Researcher: The target is a YcgL domain-containing protein from a Halieaceae bacterium: MSECEPIEVDIYKTARRAETFLFVPAGVSPDAWPDGLADTFSPAERVMGLTLTAQQPLAAQPATEVMAAIKERGYFLQLPPNPISAVSPEESAEC

The starting binder is an antibody Fv: VH: QVQLVESGGGVVQPGGSLRLSCAASGFFFSLSIMHWVRQVPGKGLEWVAIIYPLGSMKYYADSVQGRFTISRDNSKKTLFLRMNSLRAEDTAVYYCAKNNYGGNSFDYWGQGTLVTVSS VL: DIQMTQSPSTLSASVGDRVTITCRASQGISNYLAWYQQKPGKAPKLLIYKASTLQSGVPSRFSGSGSGTEFTLTITSLQPEDFATYYCQQDYNFWTFGQGTKVEIK

The two are predicted to dock like this:
């Protein structure tokens, strides 16, 4: 049983940043987001909530990478992937 | 279960227009990158277009740039391809495809819809 | 555009055979290569991505290798259901496909 505890998340977008999603713990209001993030991600619109598990398929990276980032710094910023492949290989994530 | 179902194919004259649809289910469509890929009967595959989850970023193959428009309606979980100024070389089976997370390969494909452009 | 060239174009084989298909890129693509299987009247099915990673649900008799410009798909014990056309596809700079390799019954 290699299981991180599931994380309830809210997913936000903003018209200011094309195709960019912000994952935060559920119930964390924009007022409580880290400085600078709220400034660059306002006005924010909630897209959806979900229960994030290690096996949750996501569009751009493994869910474990998102879960590790939320544990470490309280959010994950998902940038749109480039049609020209990036040179940053993904490491295994940890809870 | 991931499902993609294309519709809207048919026979059209050169210079004509057609709109393809792809109904999606079994995954978070509004968080997914989607593509159109085509195949001339008996021949190879050609990537056509990509659209990002919010519909604000799109790219096209050179062969269709300026004639085709990819779009999506996330509330209806539907992908579209509007094809204008159709040519004989656009005759193909058109597939919608889901981008593989963690990569840029196509992990799920629909059954395809045939577009025939004949004079 | 990155050109993808497969060889052979057609391959005749018997059940139980080891089958090898080669794909060459016109420039280096690191490991950004996928393999697809397509049966008549059906959509392509992803077999392998990132050159060597097996897609979930694909039998272990399929394997991929290579990097840079030369890649190989291997089927170690051909089964009746493996008679199909196989395509490679680069995803290093946009998307392009090889012309396909048809695997036929001998």

How does it sit?

Modeller: Every structure and outcome here is computed, not measured. H: and L: mark the heavy and light chains, numbered sequentially, and unprefixed residues are the target's. CDR-H1 lies against Phe21 and Met48, CDR-H2 surrounds Glu19 and reaches Pro80 and Pro81, and CDR-H3 meets Pro57 and Leu58. The light chain follows the loop from Pro83 to Ala86.

Researcher: H:Gly55's backbone hydrogen-bonds to Glu19, and H:Tyr101 packs against Pro57 and Leu58. Does H:Gly55Asp/H:Tyr101Glu gain or lose predicted affinity?

Modeller: It loses a great deal, and no reliable pose emerges. Aspartate may repel Glu19, and glutamate probably suits a nonpolar patch poorly, but their effects cannot be separated.

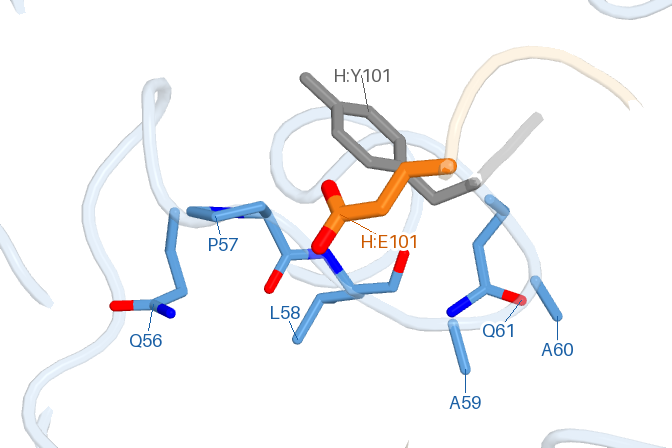
H:Tyr101Glu overlaid on the baseline pose near Pro57 and Leu58, with the old side chain gray, the new orange and target residues blue. Only one of the repeated predictions is pictured each time, with dashes for its possible hydrogen bonds; the discussion ignores those that don't recur across predictions.

Researcher: H:Pro53 rests on Phe21. Does H:Pro53Tyr tend to improve or spoil modelled binding?

Modeller: It tends to spoil it. Tyrosine touches Glu19, Phe21, Ala59 and Pro81, and its backbone bonds to Glu19. Those additions may not repay the loss of proline's rigidity.

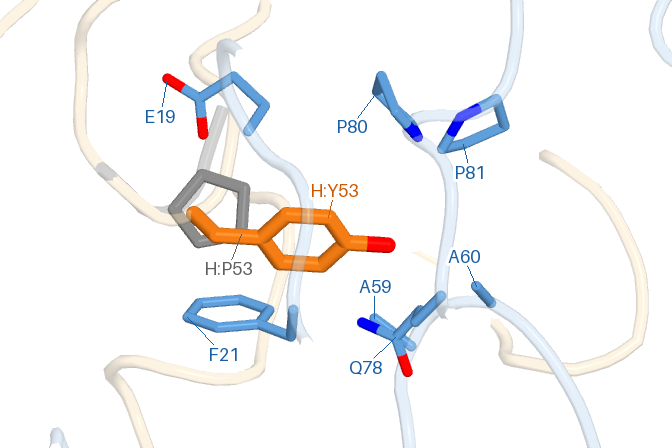
H:Pro53Tyr among Glu19, Phe21, Ala59 and Pro81.

Researcher: H:Gly102 grazes Ala60 and Gln61, while L:Phe94 packs and backbone-bonds with Pro83. Would H:Gly102Val/L:Phe94Tyr be expected to hold more firmly?

Modeller: No, about as firmly as before. Valine finds no lasting contact. Tyrosine keeps the Pro83 interactions and adds Ile84, while L:Tyr32 loses its bond to Ala86. Small changes may be cancelling out.

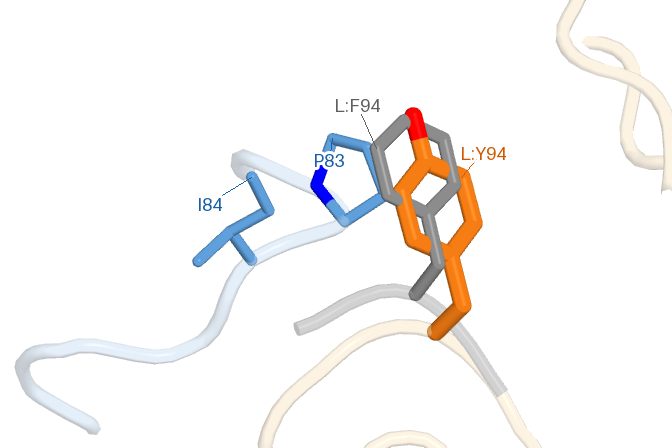
L:Phe94Tyr beside Pro83 and Ile84.

Researcher: H:Tyr59 packs against Pro83, and L:Asp91's backbone bonds to Ser85. Does H:Tyr59Leu/L:Asp91Ser improve the modelled fit?

Modeller: No, predicted binding worsens. Leucine still meets Pro83, but serine makes no stable contact and the bond from L:Tyr32 to Ala86 disappears. The light chain's hold probably loosens, though either edit could be responsible.

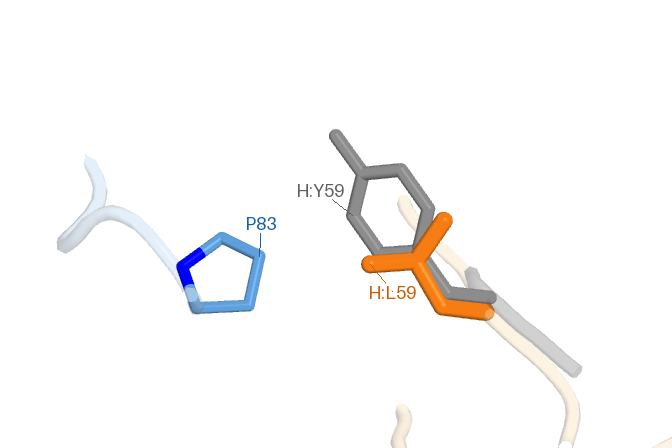
H:Tyr59Leu next to Pro83.

Researcher: H:Leu31 nestles against Phe21 and Met48, and L:Phe94 against Pro83. What happens to predicted affinity with H:Leu31Thr/L:Phe94Tyr?

Modeller: It falls sharply, leaving no trustworthy pose. L:Phe94Tyr was tolerated in the earlier pair, so suspicion falls on threonine, which is short and polar for this greasy patch.

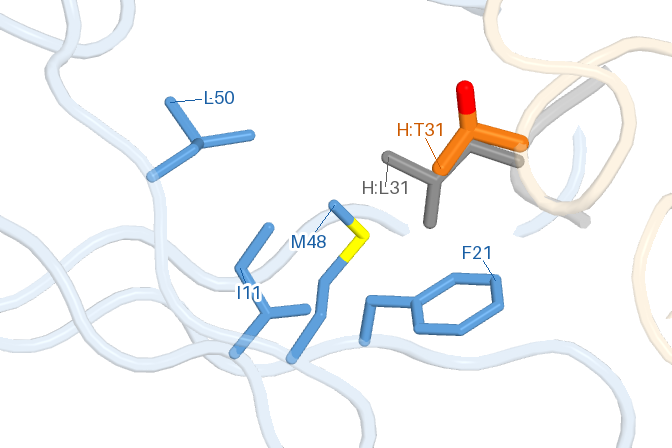
H:Leu31Thr overlaid on the baseline pose near Phe21 and Met48.

Researcher: H:Ile33 touches Pro81, and L:Gln55 has no regular target contact. Does H:Ile33Ala/L:Gln55Glu help or harm modelled binding?

Modeller: It harms it. Alanine still touches Pro81 and glutamate stays clear, but the pose shifts, costing contacts with Leu58, Pro80 and Ala86 while making some elsewhere. Isoleucine's bulk may help seat the binder, though neither edit is isolated.

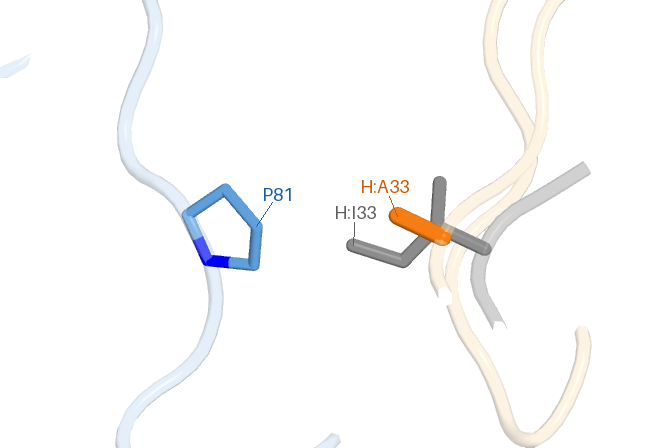
H:Ile33Ala beside Pro81.

Researcher: H:Ser56 hydrogen-bonds to Glu19 through both backbone and side chain. Would H:Ser56Met give a firmer predicted hold?

Modeller: No, a far weaker one, with no dependable pose. Methionine lacks the hydroxyl that complements the carboxylate, a likely cause.

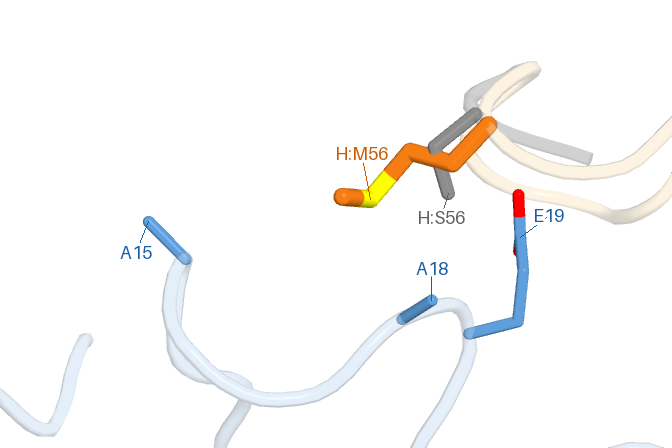
H:Ser56Met near Ala18 and Glu19.

Researcher: Back to H:Pro53, on Phe21. Does H:Pro53Thr improve complementarity?

Modeller: No, computed binding worsens. Threonine keeps Phe21 and adds a backbone bond to Glu19. Since small and large replacements both lose, proline's shaping of the loop probably matters more than that bond.

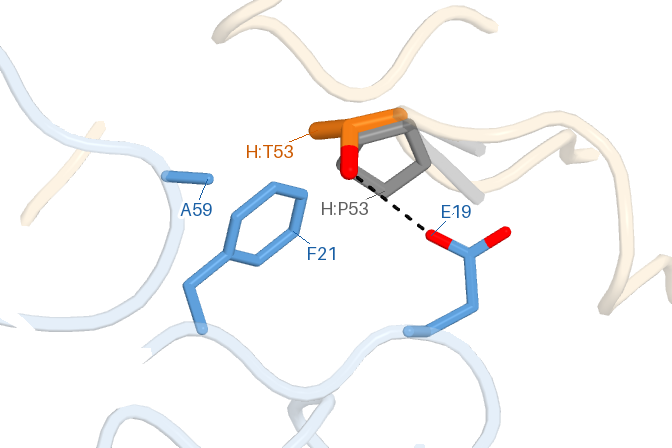
H:Pro53Thr with Glu19, Phe21 and Ala59.

Researcher: H:Ser30 only brushes Phe21 and Met48, while H:Ser56 bonds to Glu19. Does H:Ser30Phe/H:Ser56Lys raise or lower predicted affinity?

Modeller: It lowers it. Phenylalanine reaches Met48, but H:Leu31 loses that contact. Lysine keeps the backbone bond and lies against Glu19 without forming a salt bridge. Competition for Met48 or the missing hydroxyl could explain the loss.

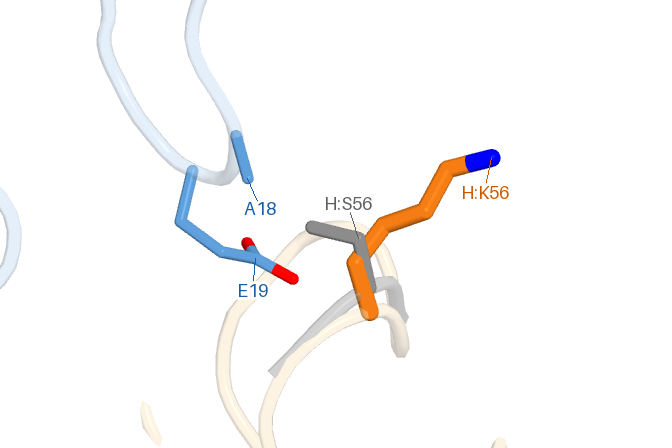
H:Ser56Lys alongside Ala18 and Glu19.

Researcher: H:Leu31 again, against Phe21 and Met48. Does H:Leu31Phe tend to improve or spoil modelled binding?

Modeller: It tends to spoil it. The ring keeps those neighbours and adds Ile11 and Val47, so the contacts do not explain the result. Leucine's shape may simply fit better.

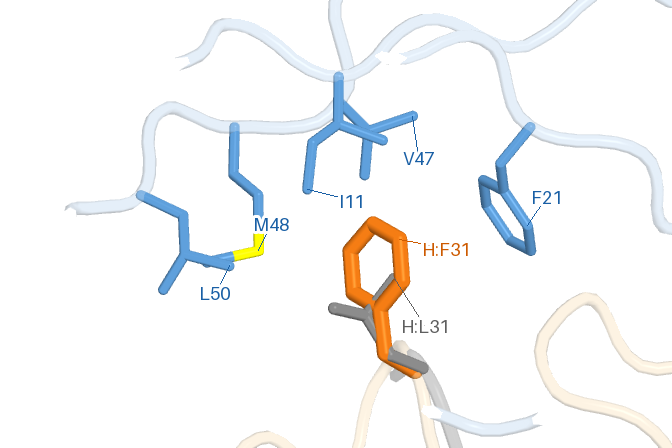
H:Leu31Phe among Ile11, Phe21, Val47 and Met48.

Researcher: H:Phe28 lies on Met48 and Gln56. Would H:Phe28Leu be expected to grip more firmly?

Modeller: Yes, more firmly, and it becomes the baseline. Leucine keeps Gln56 and trades Met48 for Leu50. A smaller, branched side chain probably settles more easily on this surface.

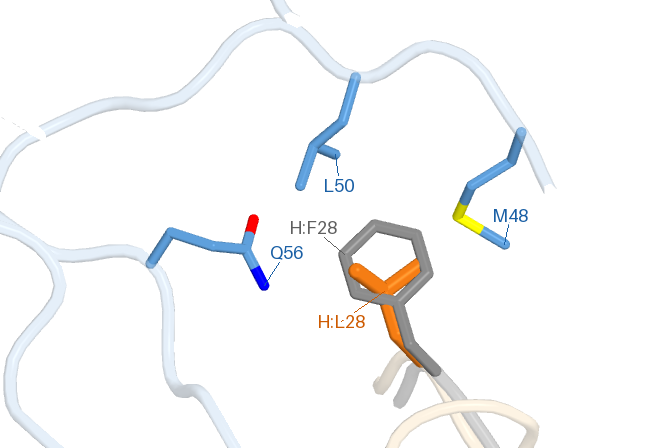
H:Phe28Leu with Met48, Leu50 and Gln56.

Researcher: H:Gly102 now has no consistent contact, and L:Asn93 rests on Ile84. Does H:Gly102Trp/L:Asn93Ser improve the fit?

Modeller: Yes, predicted binding improves, and both edits join the baseline. Tryptophan packs against Ala60, Pro81, Asn82 and Pro83 and pairs its backbone with Ala59, while H:Asn100 gains Pro57 and a backbone bond with Leu58. Serine only skims Pro83 and Ile84. The broad ring plausibly bridges two target loops that valine did not reach, although its contribution is not isolated.

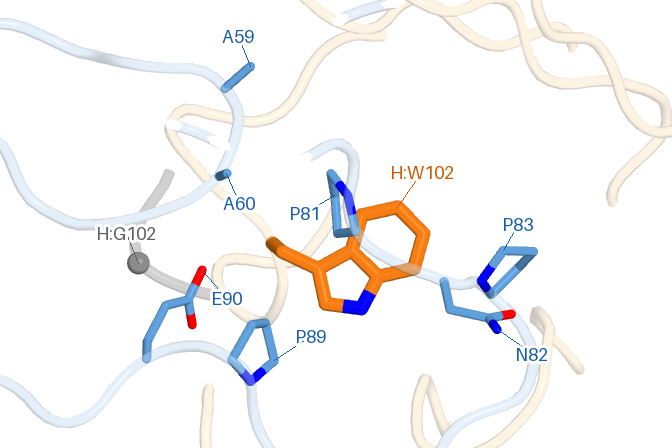
H:Gly102Trp near Ala59, Ala60 and Pro81 to Pro83, with the old binder overlaid on the new pose.

Researcher: H:Ser30 skims Phe21 and Met48, and H:Asn100 has those Pro57 and Leu58 contacts. Does H:Ser30Leu/H:Asn100Tyr gain or lose predicted affinity?

Modeller: It gains, and both edits enter the baseline. Leucine meets Val47, and H:Leu28 picks up Met48. Tyrosine retains asparagine's contacts, packs against Gln55 and bonds to its backbone. Both appear to extend the interface's edges, so the credit stays with the pair.

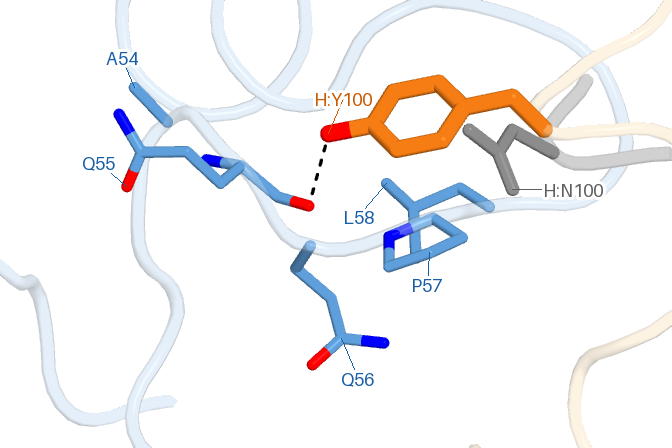
H:Asn100Tyr along Gln55, Pro57 and Leu58.

Researcher: H:Tyr59 packs against Pro83, and H:Tyr101 now against Gln61 and Pro62. Does H:Tyr59Phe/H:Tyr101Val help or harm modelled binding?

Modeller: It harms it. Phenylalanine keeps Pro83 and valine touches Ala59 to Gln61, but H:Tyr100 lets go of Gln55 and Pro57. The ring at H:101 may help position its neighbour, though the other edit could contribute.

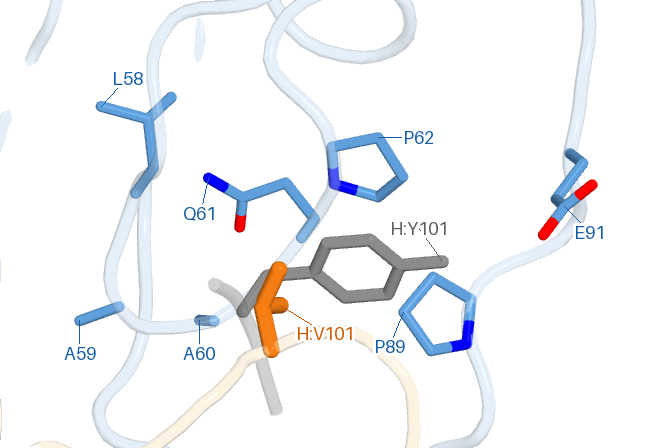
H:Tyr101Val beside Ala59 to Pro62.

Researcher: H:Leu54 touches Lys13, Glu19 and Phe21 and backbone-bonds to Glu19, while L:Phe94 covers Pro83 and Ile84. Would H:Leu54Asn/L:Phe94Ile give a firmer predicted hold?

Modeller: No, a much weaker one. Both positions keep their backbone bonds, but asparagine loses Lys13, isoleucine loses the ring's packing, and H:Tyr100 loosens. Nonpolar coverage probably matters at one or both sites.

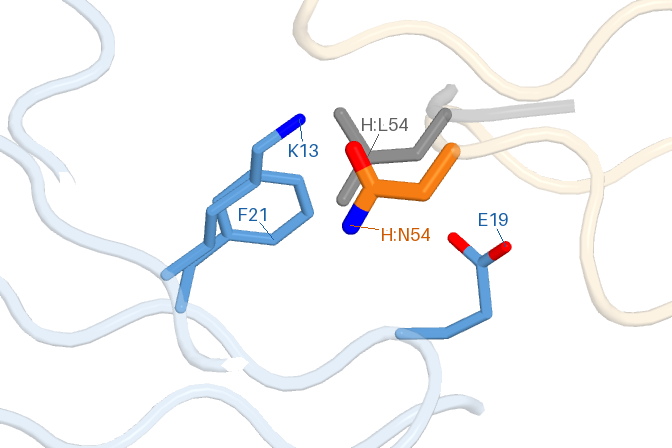
H:Leu54Asn with Lys13, Glu19 and Phe21.

Researcher: H:Leu31 now rests on Met48, and H:Asn99 grazes Ala59. Does H:Leu31Tyr/H:Asn99Leu improve complementarity?

Modeller: No, computed binding worsens greatly. Tyrosine leaves Met48 for Phe21, Phe23, Leu58 and Gln78, bonding to the last. The new leucine finds no stable contact, and H:Tyr100 loses its backbone bond with Leu58. Either edit might displace CDR-H3.

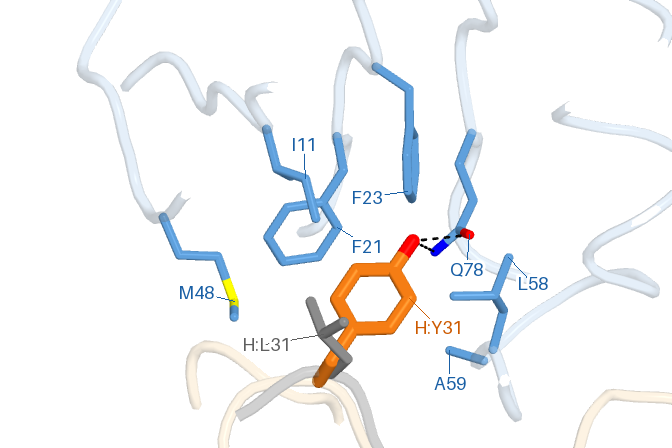
H:Leu31Tyr among Phe21, Phe23, Leu58 and Gln78.

Researcher: H:Tyr52 packs against Glu19, Pro80 and Pro81 and bonds to Pro81's backbone. Does H:Tyr52Lys gain or lose predicted affinity?

Modeller: It loses heavily. Lysine keeps the bond but drops the Pro81 packing and forms no salt bridge with Glu19. Contacts with Met48 and Gln55 also vanish elsewhere. A flat ring likely suits these prolines better than a flexible, charged chain.

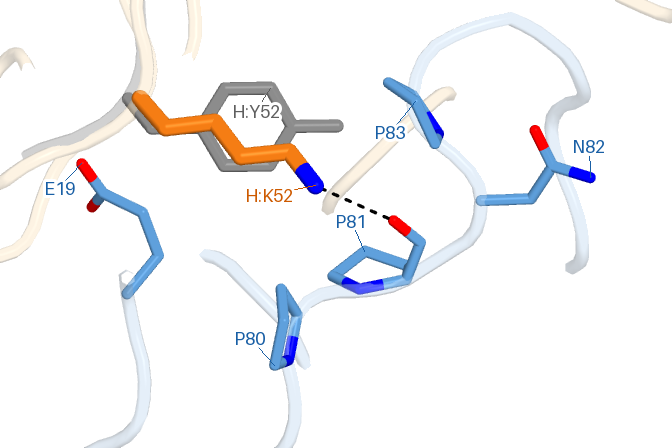
H:Tyr52Lys near Glu19, Pro80 and Pro81.

Researcher: Which design is best overall?

Modeller: The one carrying H:Phe28Leu/H:Ser30Leu/H:Asn100Tyr/H:Gly102Trp/L:Asn93Ser. It is predicted to bind far better than the start, with a confidently modelled interface.

Its sequence is: VH: QVQLVESGGGVVQPGGSLRLSCAASGFLFLLSIMHWVRQVPGKGLEWVAIIYPLGSMKYYADSVQGRFTISRDNSKKTLFLRMNSLRAEDTAVYYCAKNYYWGNSFDYWGQGTLVTVSS VL: DIQMTQSPSTLSASVGDRVTITCRASQGISNYLAWYQQKPGKAPKLLIYKASTLQSGVPSRFSGSGSGTEFTLTITSLQPEDFATYYCQQDYSFWTFGQGTKVEIK

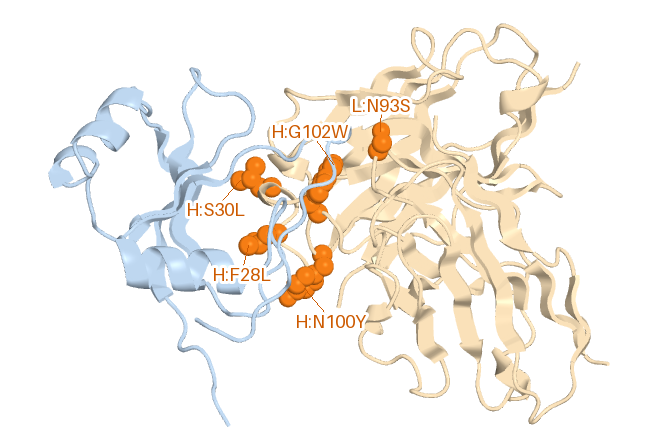
The final complex, target pale blue and binder pale orange, with changed side chains as orange spheres.

Researcher: What does this target want from a binder?

Modeller: The predictions favor leucines at H:28, H:30 and H:31 over the nonpolar strand bearing Val47, Met48 and Leu50. Around Glu19 and Phe21, they favor keeping CDR-H2 intact: proline at H:53, leucine at H:54, and small H:Gly55 and H:Ser56 offering hydrogen bonds.

The proline-rich loops favor aromatic rings: H:Tyr52 on Pro80 and Pro81, H:Tyr100 and H:Tyr101 along Gln55 to Pro62, H:Trp102 between the loops, and L:Phe94 on Pro83. Backbone bonds to Leu58, Ala59, Pro83 and Ala86 accompany that packing. Some of these preferences rest only on paired edits.

The predictions discourage rings at H:31, long side chains at H:56, and trading interface rings for charged or smaller residues around the prolines. Extra contacts alone, or a positive charge beside Glu19, do not ensure better predicted binding.